# Mutating a minibinder against an SMI1/KNR4 family protein

The target is an SMI1/KNR4 family protein from Bacillota, or possibly one domain of it. Its site spans helices, strands and loops, mixing hydrophobic and charged side chains.

Target sequence: MSISFEYSFKPTNTEKIREFELKYNIVLPEDYKKFLLESNGGKPNIRRFQTADEIHTSSLMLLFPLSAEKEPNLVNIYKEFNMEGLIHSDFLAIGADPMENKICICIKGNNIGSIYYWSLDMEEFNEDEYVPSYKYMSLVAKNFNDFINGLFVPED

Starting minibinder, 67 residues: MSKKKRTKRRYRSFAEDVRRIAANNPEEVMDELRRKLKKLDPGSDEYWRTFYFLGQIIDYVAILRSQ

Structure prediction before any mutation:
């Protein structure tokens, strides 16, 4: 089932994706890479989601483009969160909800490809003692395609 | 204050602004932002920041109203 967008970005290509992976020594899940090639991020029209434990319901306000002149984008997000040690290294933030919490994809560890909701607003960032963890990561879907296909419209 | 602390505070502050607006006559603020967008150059950084902020308010209000 195809996804439609309220807002979308200029296309990317295989070579730009490979450059990103090589520069940061990461491997993106294949279903997510296929999505980036079909649509380089964007704001989906149908965008509500719920975490698997049913505790959080939110909206996928934006899926980040690979790179752009404007923020947010995957390159700047990786620099801001992964390189600065704010997000656990298993994860890459790939989208945002309206509260600036993040939708993340697992790029390392035991759950590669799984989609998590990161409650960034709940993190107690003590700069000198902060160690990133899974504490505020809530499972949404087992892979990117299931996440996209599970998006829904809110009930009135 | 170090980079990490400033980054963390910035994201928390943005969320608080969205919550406050959603609780206090969000339609009026949304209309104001829409009018601002009509005056701004679509290619400018200010246009994008305004468009993004409006989107945050719209989506958060929709979440609140669906509960």
């Amino acid at each position: 089932m195809s996804i439609s967008f309220e807002y979308s970005f200029k296309p990317t290509n295989t070579e730009k994706i490979r450059e990103f992976e090589l520069k940061y020594n990461i491997v993106l899940p294949e279903d997510y890479k296929k999505f980036l090639l079909e649509s380089n991020g964007g704001k989906p029209n149908i965008r509500r989601f719920q975490t698997a434990d049913e505790i959080h319901t939110s909206s996928l306000m934006l899926l980040f483009p690979l790179s752009a002149e404007k923020e947010p984008n995957l390159v700047n997000i990786y620099k801001e969160f992964n390189m600065e040690g704010l997000i656990h290294s298993d994860f890459l933030a790939i989208g945002a909800d309206p509260m600036e919490n993040k939708i993340c994809i697992c790029i390392k560890g035991n759950n590669i490809g799984s989609i998590y909701y990161w409650s960034l607003d709940m993190e107690e960032f003590n700069e000198d003692e902060y160690v990133p963890s899974y504490k505020y990561m809530s499972l949404v879907a087992k892979n990117f395609n299931d996440f996209i296909n599970g998006l829904f419209v809110p009930e009135d | 204050m170090s980079k990490k602390k400033r980054t963390k505070r910035r994201y928390r502050s943005f969320a608080e602004d969205v919550r406050r607006i959603a609780a206090n006559n969000p339609e009026e603020v949304m209309d104001e932002l829409r009018r601002k967008l009509k005056k701004l150059d679509p290619g400018s950084d200010e246009y994008w920041r305004t468009f993004y902020f409006l989107g945050q308010i719209i989506d958060y209000v929709a979440i609140l109203r669906s509960q």

All structures are computed, and each outcome reflects how a model rates the predicted interface, not a measurement. Every mutation is in the binder, and each variant is compared with its parent, the best design so far.

## F to A at position 51

What does removing this helix 3 ring do?

Prediction: The variant scores far below the parent. F51 rests against target Y7, and with alanine the binder cannot be placed reliably. The aromatic pairing may help seat the helix.

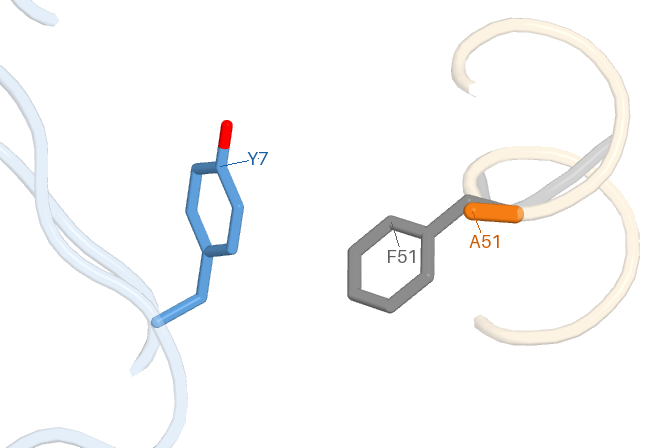
F to A at position 51 on the parent's pose, near target Y7, with the old side chain gray, the new orange and target residues blue. Each close-up shows one of several predicted models, with close polar atoms joined by dashes; some don't hold up in repeat predictions, and the text doesn't count them.

## Y to N at position 60

How does a small amide fare here in helix 3?

Prediction: Predicted affinity falls sharply. Y60 lies against target P98 and M99, a nonpolar patch that asparagine probably covers poorly. No dependable binding arrangement emerges.

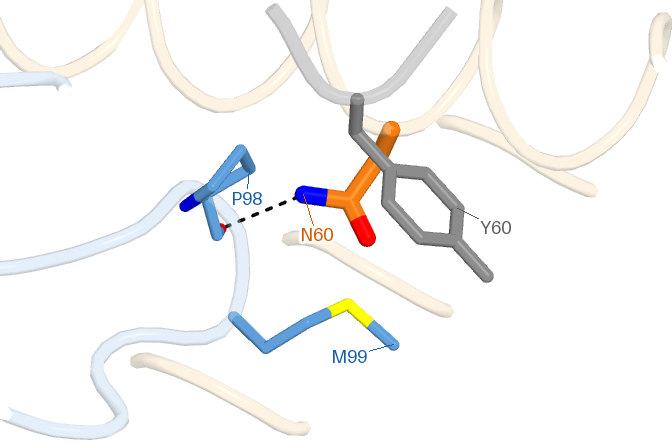
Y to N at position 60, with target P98 and M99.

## G to E at position 43 and D to F at position 59

What follows from changing a loop and helix 3 together?

Prediction: Predicted binding is much weaker, and the docking is uncertain. In the parent, G43's backbone hydrogen-bonds to target K70, while D59 forms a salt bridge with target R47 and a hydrogen bond with target S59. Either mutation could be responsible.

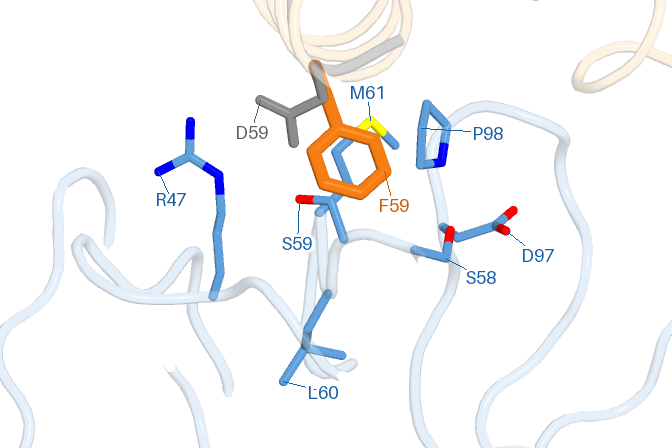
D to F at position 59 on the parent's pose, near target R47, S59 and P98.

## Y to A at position 52

What if this helix 3 tyrosine shrinks?

Prediction: The mutation is predicted to be very harmful. Y52 contacts target M61 and L62 and hydrogen-bonds to target E100. Alanine likely leaves a gap, and the modelled complex becomes unreliable.

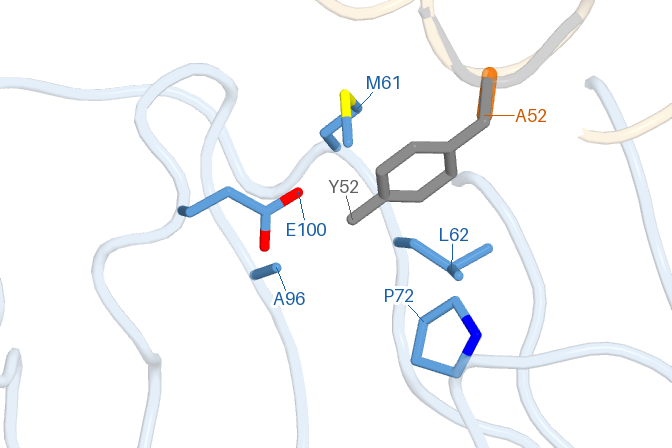
Y to A at position 52 on the parent's pose, near target M61, L62 and E100.

## Y to A at position 11

What does the same exchange do in helix 1?

Prediction: Predicted affinity falls. Y11 hydrogen-bonds to target E80 and nestles among target F81, E100 and L120. Alanine only grazes L120, apparently too short to fill the space.

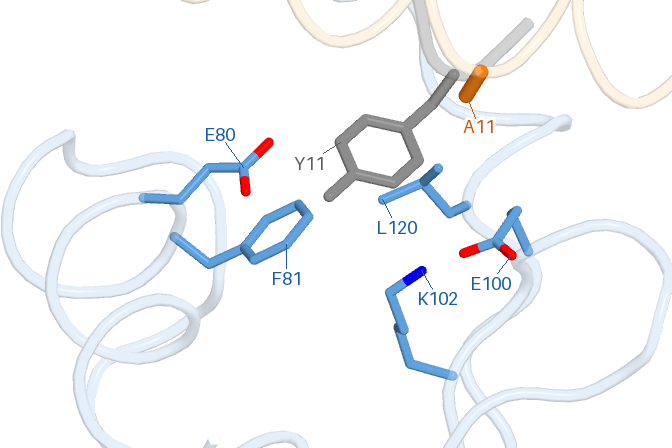
Y to A at position 11, with target E80, F81, E100 and L120.

## D to N at position 59

How does neutralizing this helix 3 acid play out?

Prediction: The variant lands far below the parent in score. The binder sits differently, and N59 finds no lasting partner. Since asparagine is close to aspartate in size, the charge pairing with target R47 probably matters.

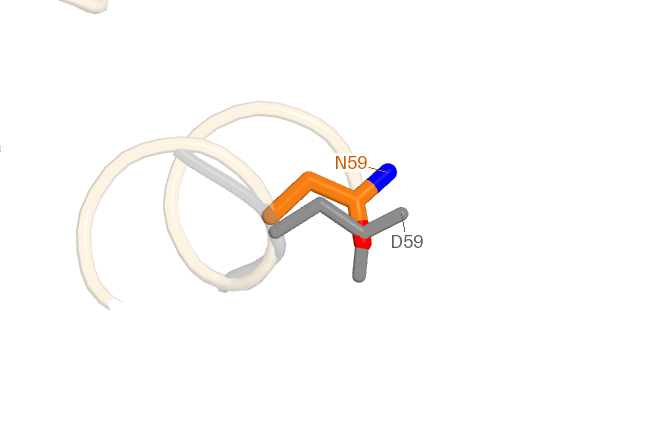
D to N at position 59, with the parent overlaid on the variant's pose.

## Y to H at position 11

What does a different ring do in helix 1?

Prediction: Predicted binding is far weaker, with no trustworthy placement. The smaller, more polar histidine may not span target E80 and F81, though the contacts do not explain why it fares worse than alanine.

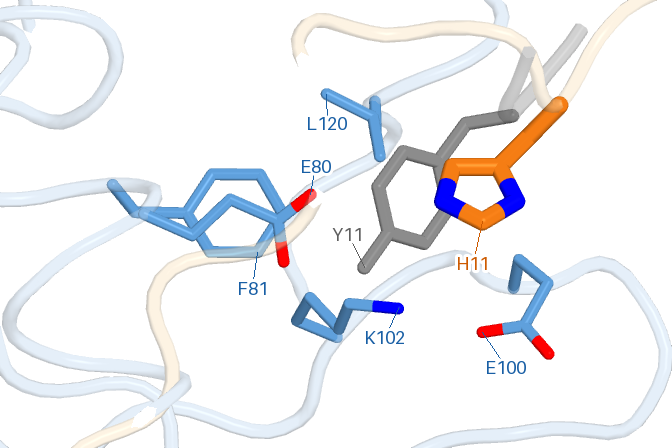
Y to H at position 11 on the parent's pose, near target E80 and F81.

## S to Q at position 66

What happens with a longer side chain near the end of helix 3?

Prediction: This variant scores below the parent. Serine hydrogen-bonds to target R48, whereas glutamine touches target P154 and bonds to the backbone of target E155. These new contacts may not offset a poorer fit.

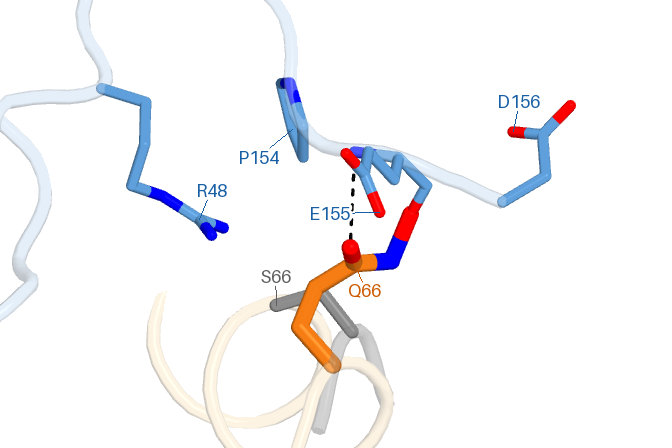
S to Q at position 66, with target R48, P154 and E155.

## T to V at position 7

What comes of trading a hydroxyl for a methyl in helix 1?

Prediction: Predicted affinity rises, and this variant becomes the parent. Threonine touches target E80 and L86. Valine keeps the leucine contact, which plausibly suits its nonpolar surface. Binder K8 also gains a hydrogen bond to the backbone of target D121.

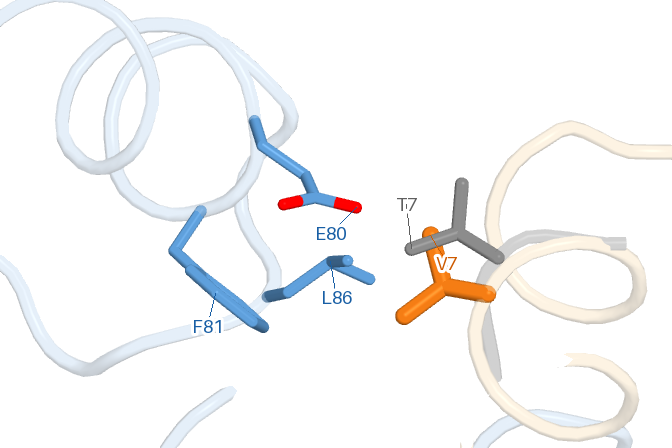
T to V at position 7, with target E80, F81 and L86.

## S to E at position 66

How does an acid fare near the binder's C-terminus?

Prediction: Predicted binding is weaker. Glutamate replaces serine's hydrogen bond to target R48 with a salt bridge, but binder A62 loses its backbone bond to that arginine and binder Y60 leaves target P98. As with glutamine, extra length may disturb the fit.

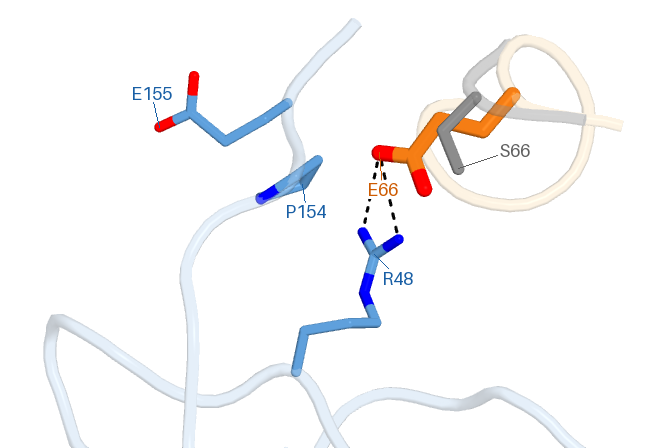
S to E at position 66, with target R48 and P154.

## I to T at position 63

What does a smaller, polar residue do here in helix 3?

Prediction: Predicted affinity falls steeply, leaving the binder's position in doubt. I63 presses against target S58 and P98, and threonine probably offers too little nonpolar bulk to replace it.

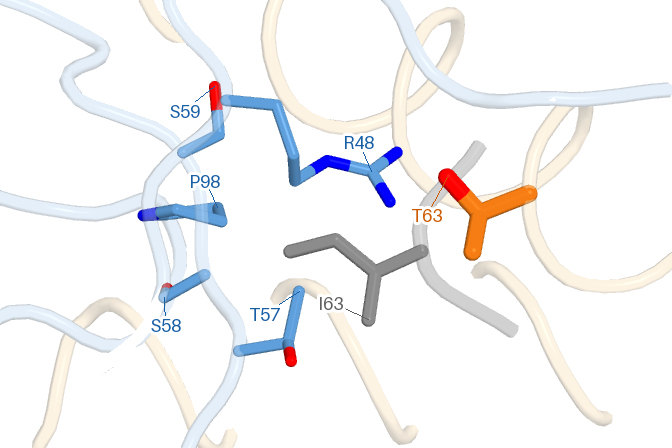
I to T at position 63 on the parent's pose, near target S58 and P98.

## Y to R at position 11 and Q to H at position 56

How do these mutations in helices 1 and 3 combine?

Prediction: Together they are predicted to be very harmful. R11 turns tyrosine's hydrogen bond with target E80 into a salt bridge but approaches the like charge of target K102. H56 keeps glutamine's bond to target E100 and loses the one to the backbone of target P98. Both changes could contribute.

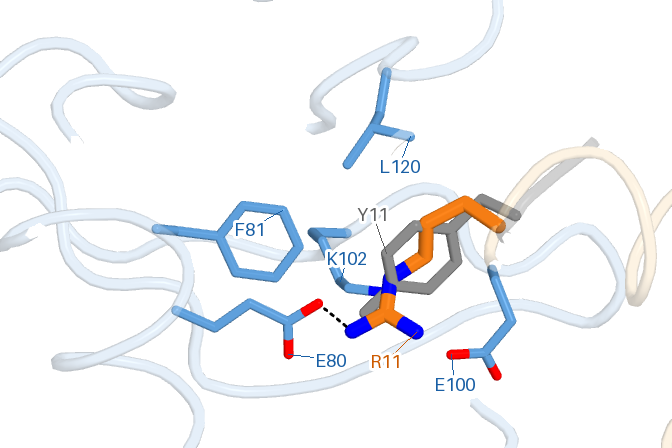
Y to R at position 11, with target E80, F81 and K102.

## K to M at position 8

What if this helix 1 side chain turns nonpolar?

Prediction: The variant scores above the parent and replaces it. Lysine hydrogen-bonds to the target backbone at D121 and E123 and touches target F125. Methionine settles among target L86, L120 and F125, suggesting that hydrophobic packing is worth more here.

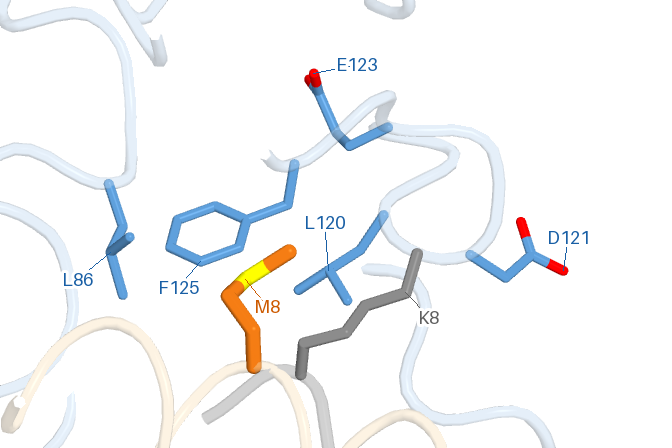
K to M at position 8, with target L86, L120 and F125.

## R to K at position 19

Does the choice of basic residue matter here in helix 1?

Prediction: Predicted affinity is about level, and the parent stays. Lysine keeps the contact with target M99 but lacks arginine's salt bridge to target D121, which therefore seems dispensable.

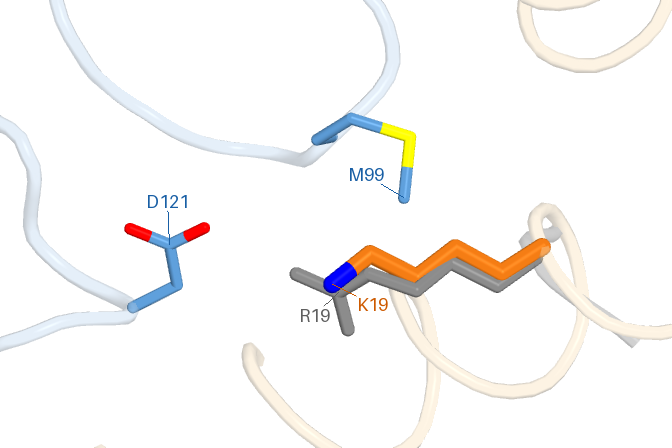
R to K at position 19, with target M99 and D121.

## R to K at position 10 and F to T at position 14

What do these mutations, a turn apart in helix 1, do?

Prediction: Predicted binding is stronger, and both are carried forward. K10 retains the salt bridge to target E80 and adds one to target E71, while T14 touches target E100 as phenylalanine does. A small polar residue may suit that acidic neighbor, but neither mutation is tested alone.

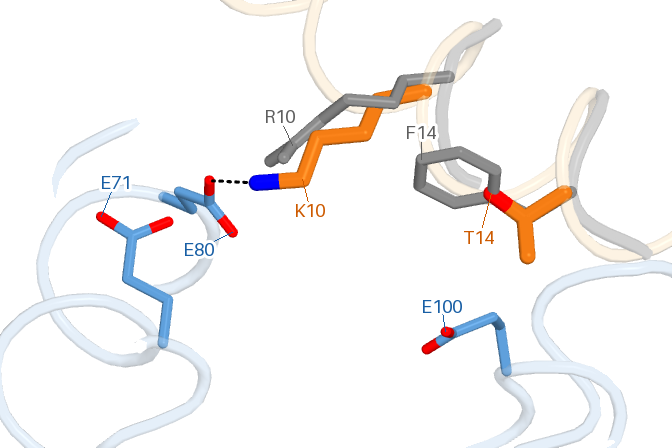
R to K at position 10 and F to T at position 14, with target E71, E80 and E100.

## R to M at position 12

How does methionine fare at this helix 1 position?

Prediction: The mutation is predicted to be harmless but is not kept. Arginine hydrogen-bonds to the target backbone at L120 and E123, residues that methionine merely brushes. Those bonds apparently add little.

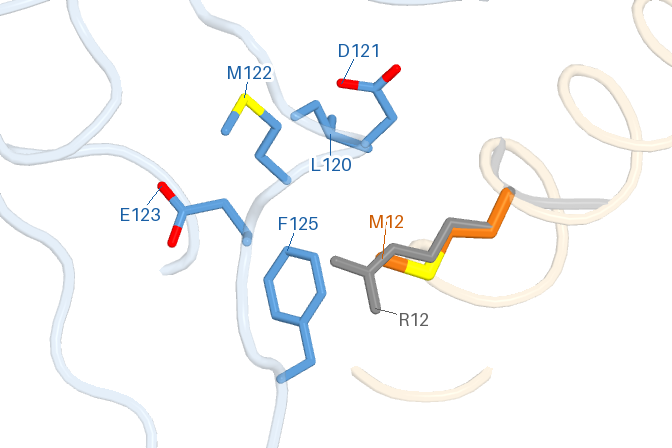
R to M at position 12, with target L120 and E123.

## S to A at position 66

What does removing this helix 3 hydroxyl do?

Prediction: The variant scores about level with the parent, which stays. Alanine gives up the hydrogen bond to target R48. Taken with glutamine and glutamate, this suggests that small size matters more than the bond.

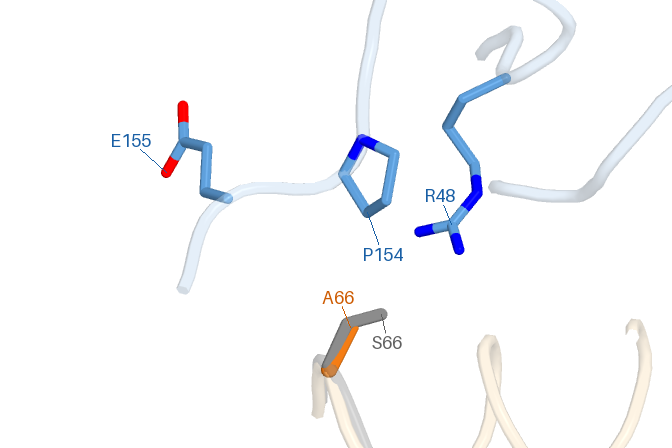
S to A at position 66, with target R48, P154 and E155.

## K to A at position 3

What if the start of helix 1 loses a charge?

Prediction: Predicted binding is essentially unchanged, so the parent is retained. Alanine still touches target E84 without lysine's salt bridge, perhaps because water competes with that bridge and limits its value.

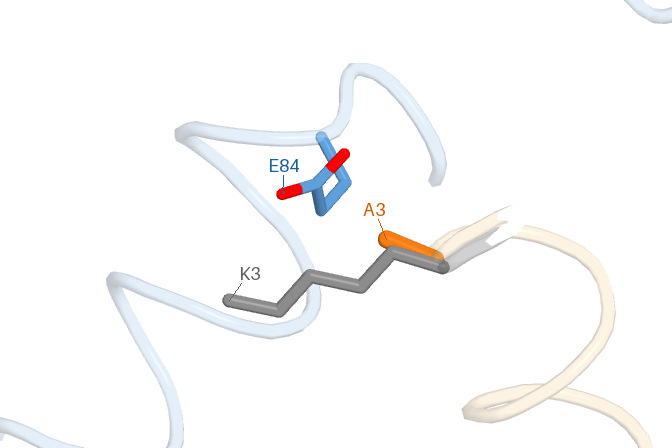
K to A at position 3, with target E84.

## V to R at position 7 and Y to L at position 52

What results from adding charge to helix 1 and removing a ring from helix 3?

Prediction: Predicted affinity falls. R7 forms a salt bridge with target E84 but lacks valine's contacts in this parent with target E80 and F81. L52 hardly reaches target M61, L62 and P72, where tyrosine rests. Lost packing at either position could explain the drop.

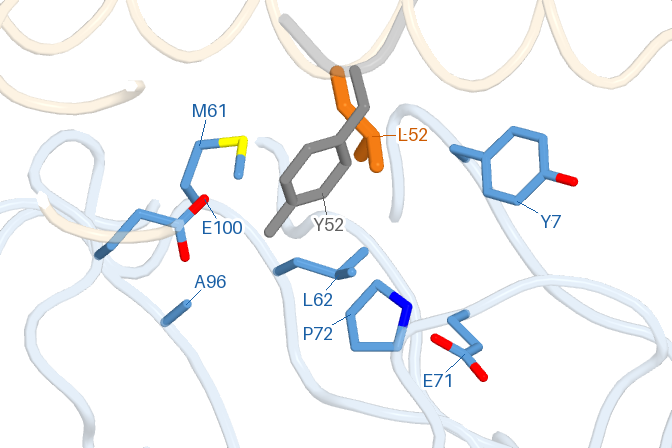
Y to L at position 52, with target M61, L62 and P72.

## What this target wants from a binder

The best design scores far above the start. It carries T to V at position 7, K to M at position 8, R to K at position 10 and F to T at position 14.

Final sequence: MSKKKRVMRKYRSTAEDVRRIAANNPEEVMDELRRKLKKLDPGSDEYWRTFYFLGQIIDYVAILRSQ

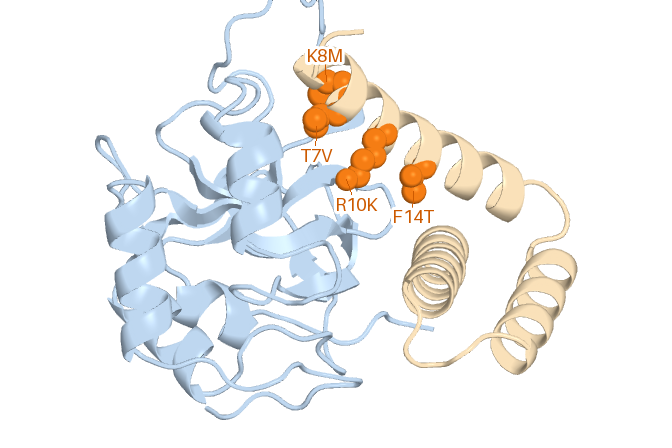
The final complex, with the target pale blue, the binder pale orange and side chains that differ from the start as orange spheres.

On binder helix 1, the predictions favor nonpolar residues at positions 7 and 8, facing the target patch of F81, L86, L120 and F125, and tyrosine at 11 beside target E80. Lysine at 10 and threonine at 14 are favored as a pair near the target's acidic residues.

On helix 3, they favor aromatic rings at 51, 52 and 60, hydrophobic bulk at 63, aspartate at 59 opposite target R47, and a small residue at 66. Glutamine at 56 makes hydrogen bonds, though its own contribution is not isolated.

Binder positions 3, 12 and 19 tolerate the substitutions tried. The predictions argue against shrinking the side chains at 11, 51, 52, 60 or 63, neutralizing 59, or lengthening 66, even to gain a salt bridge.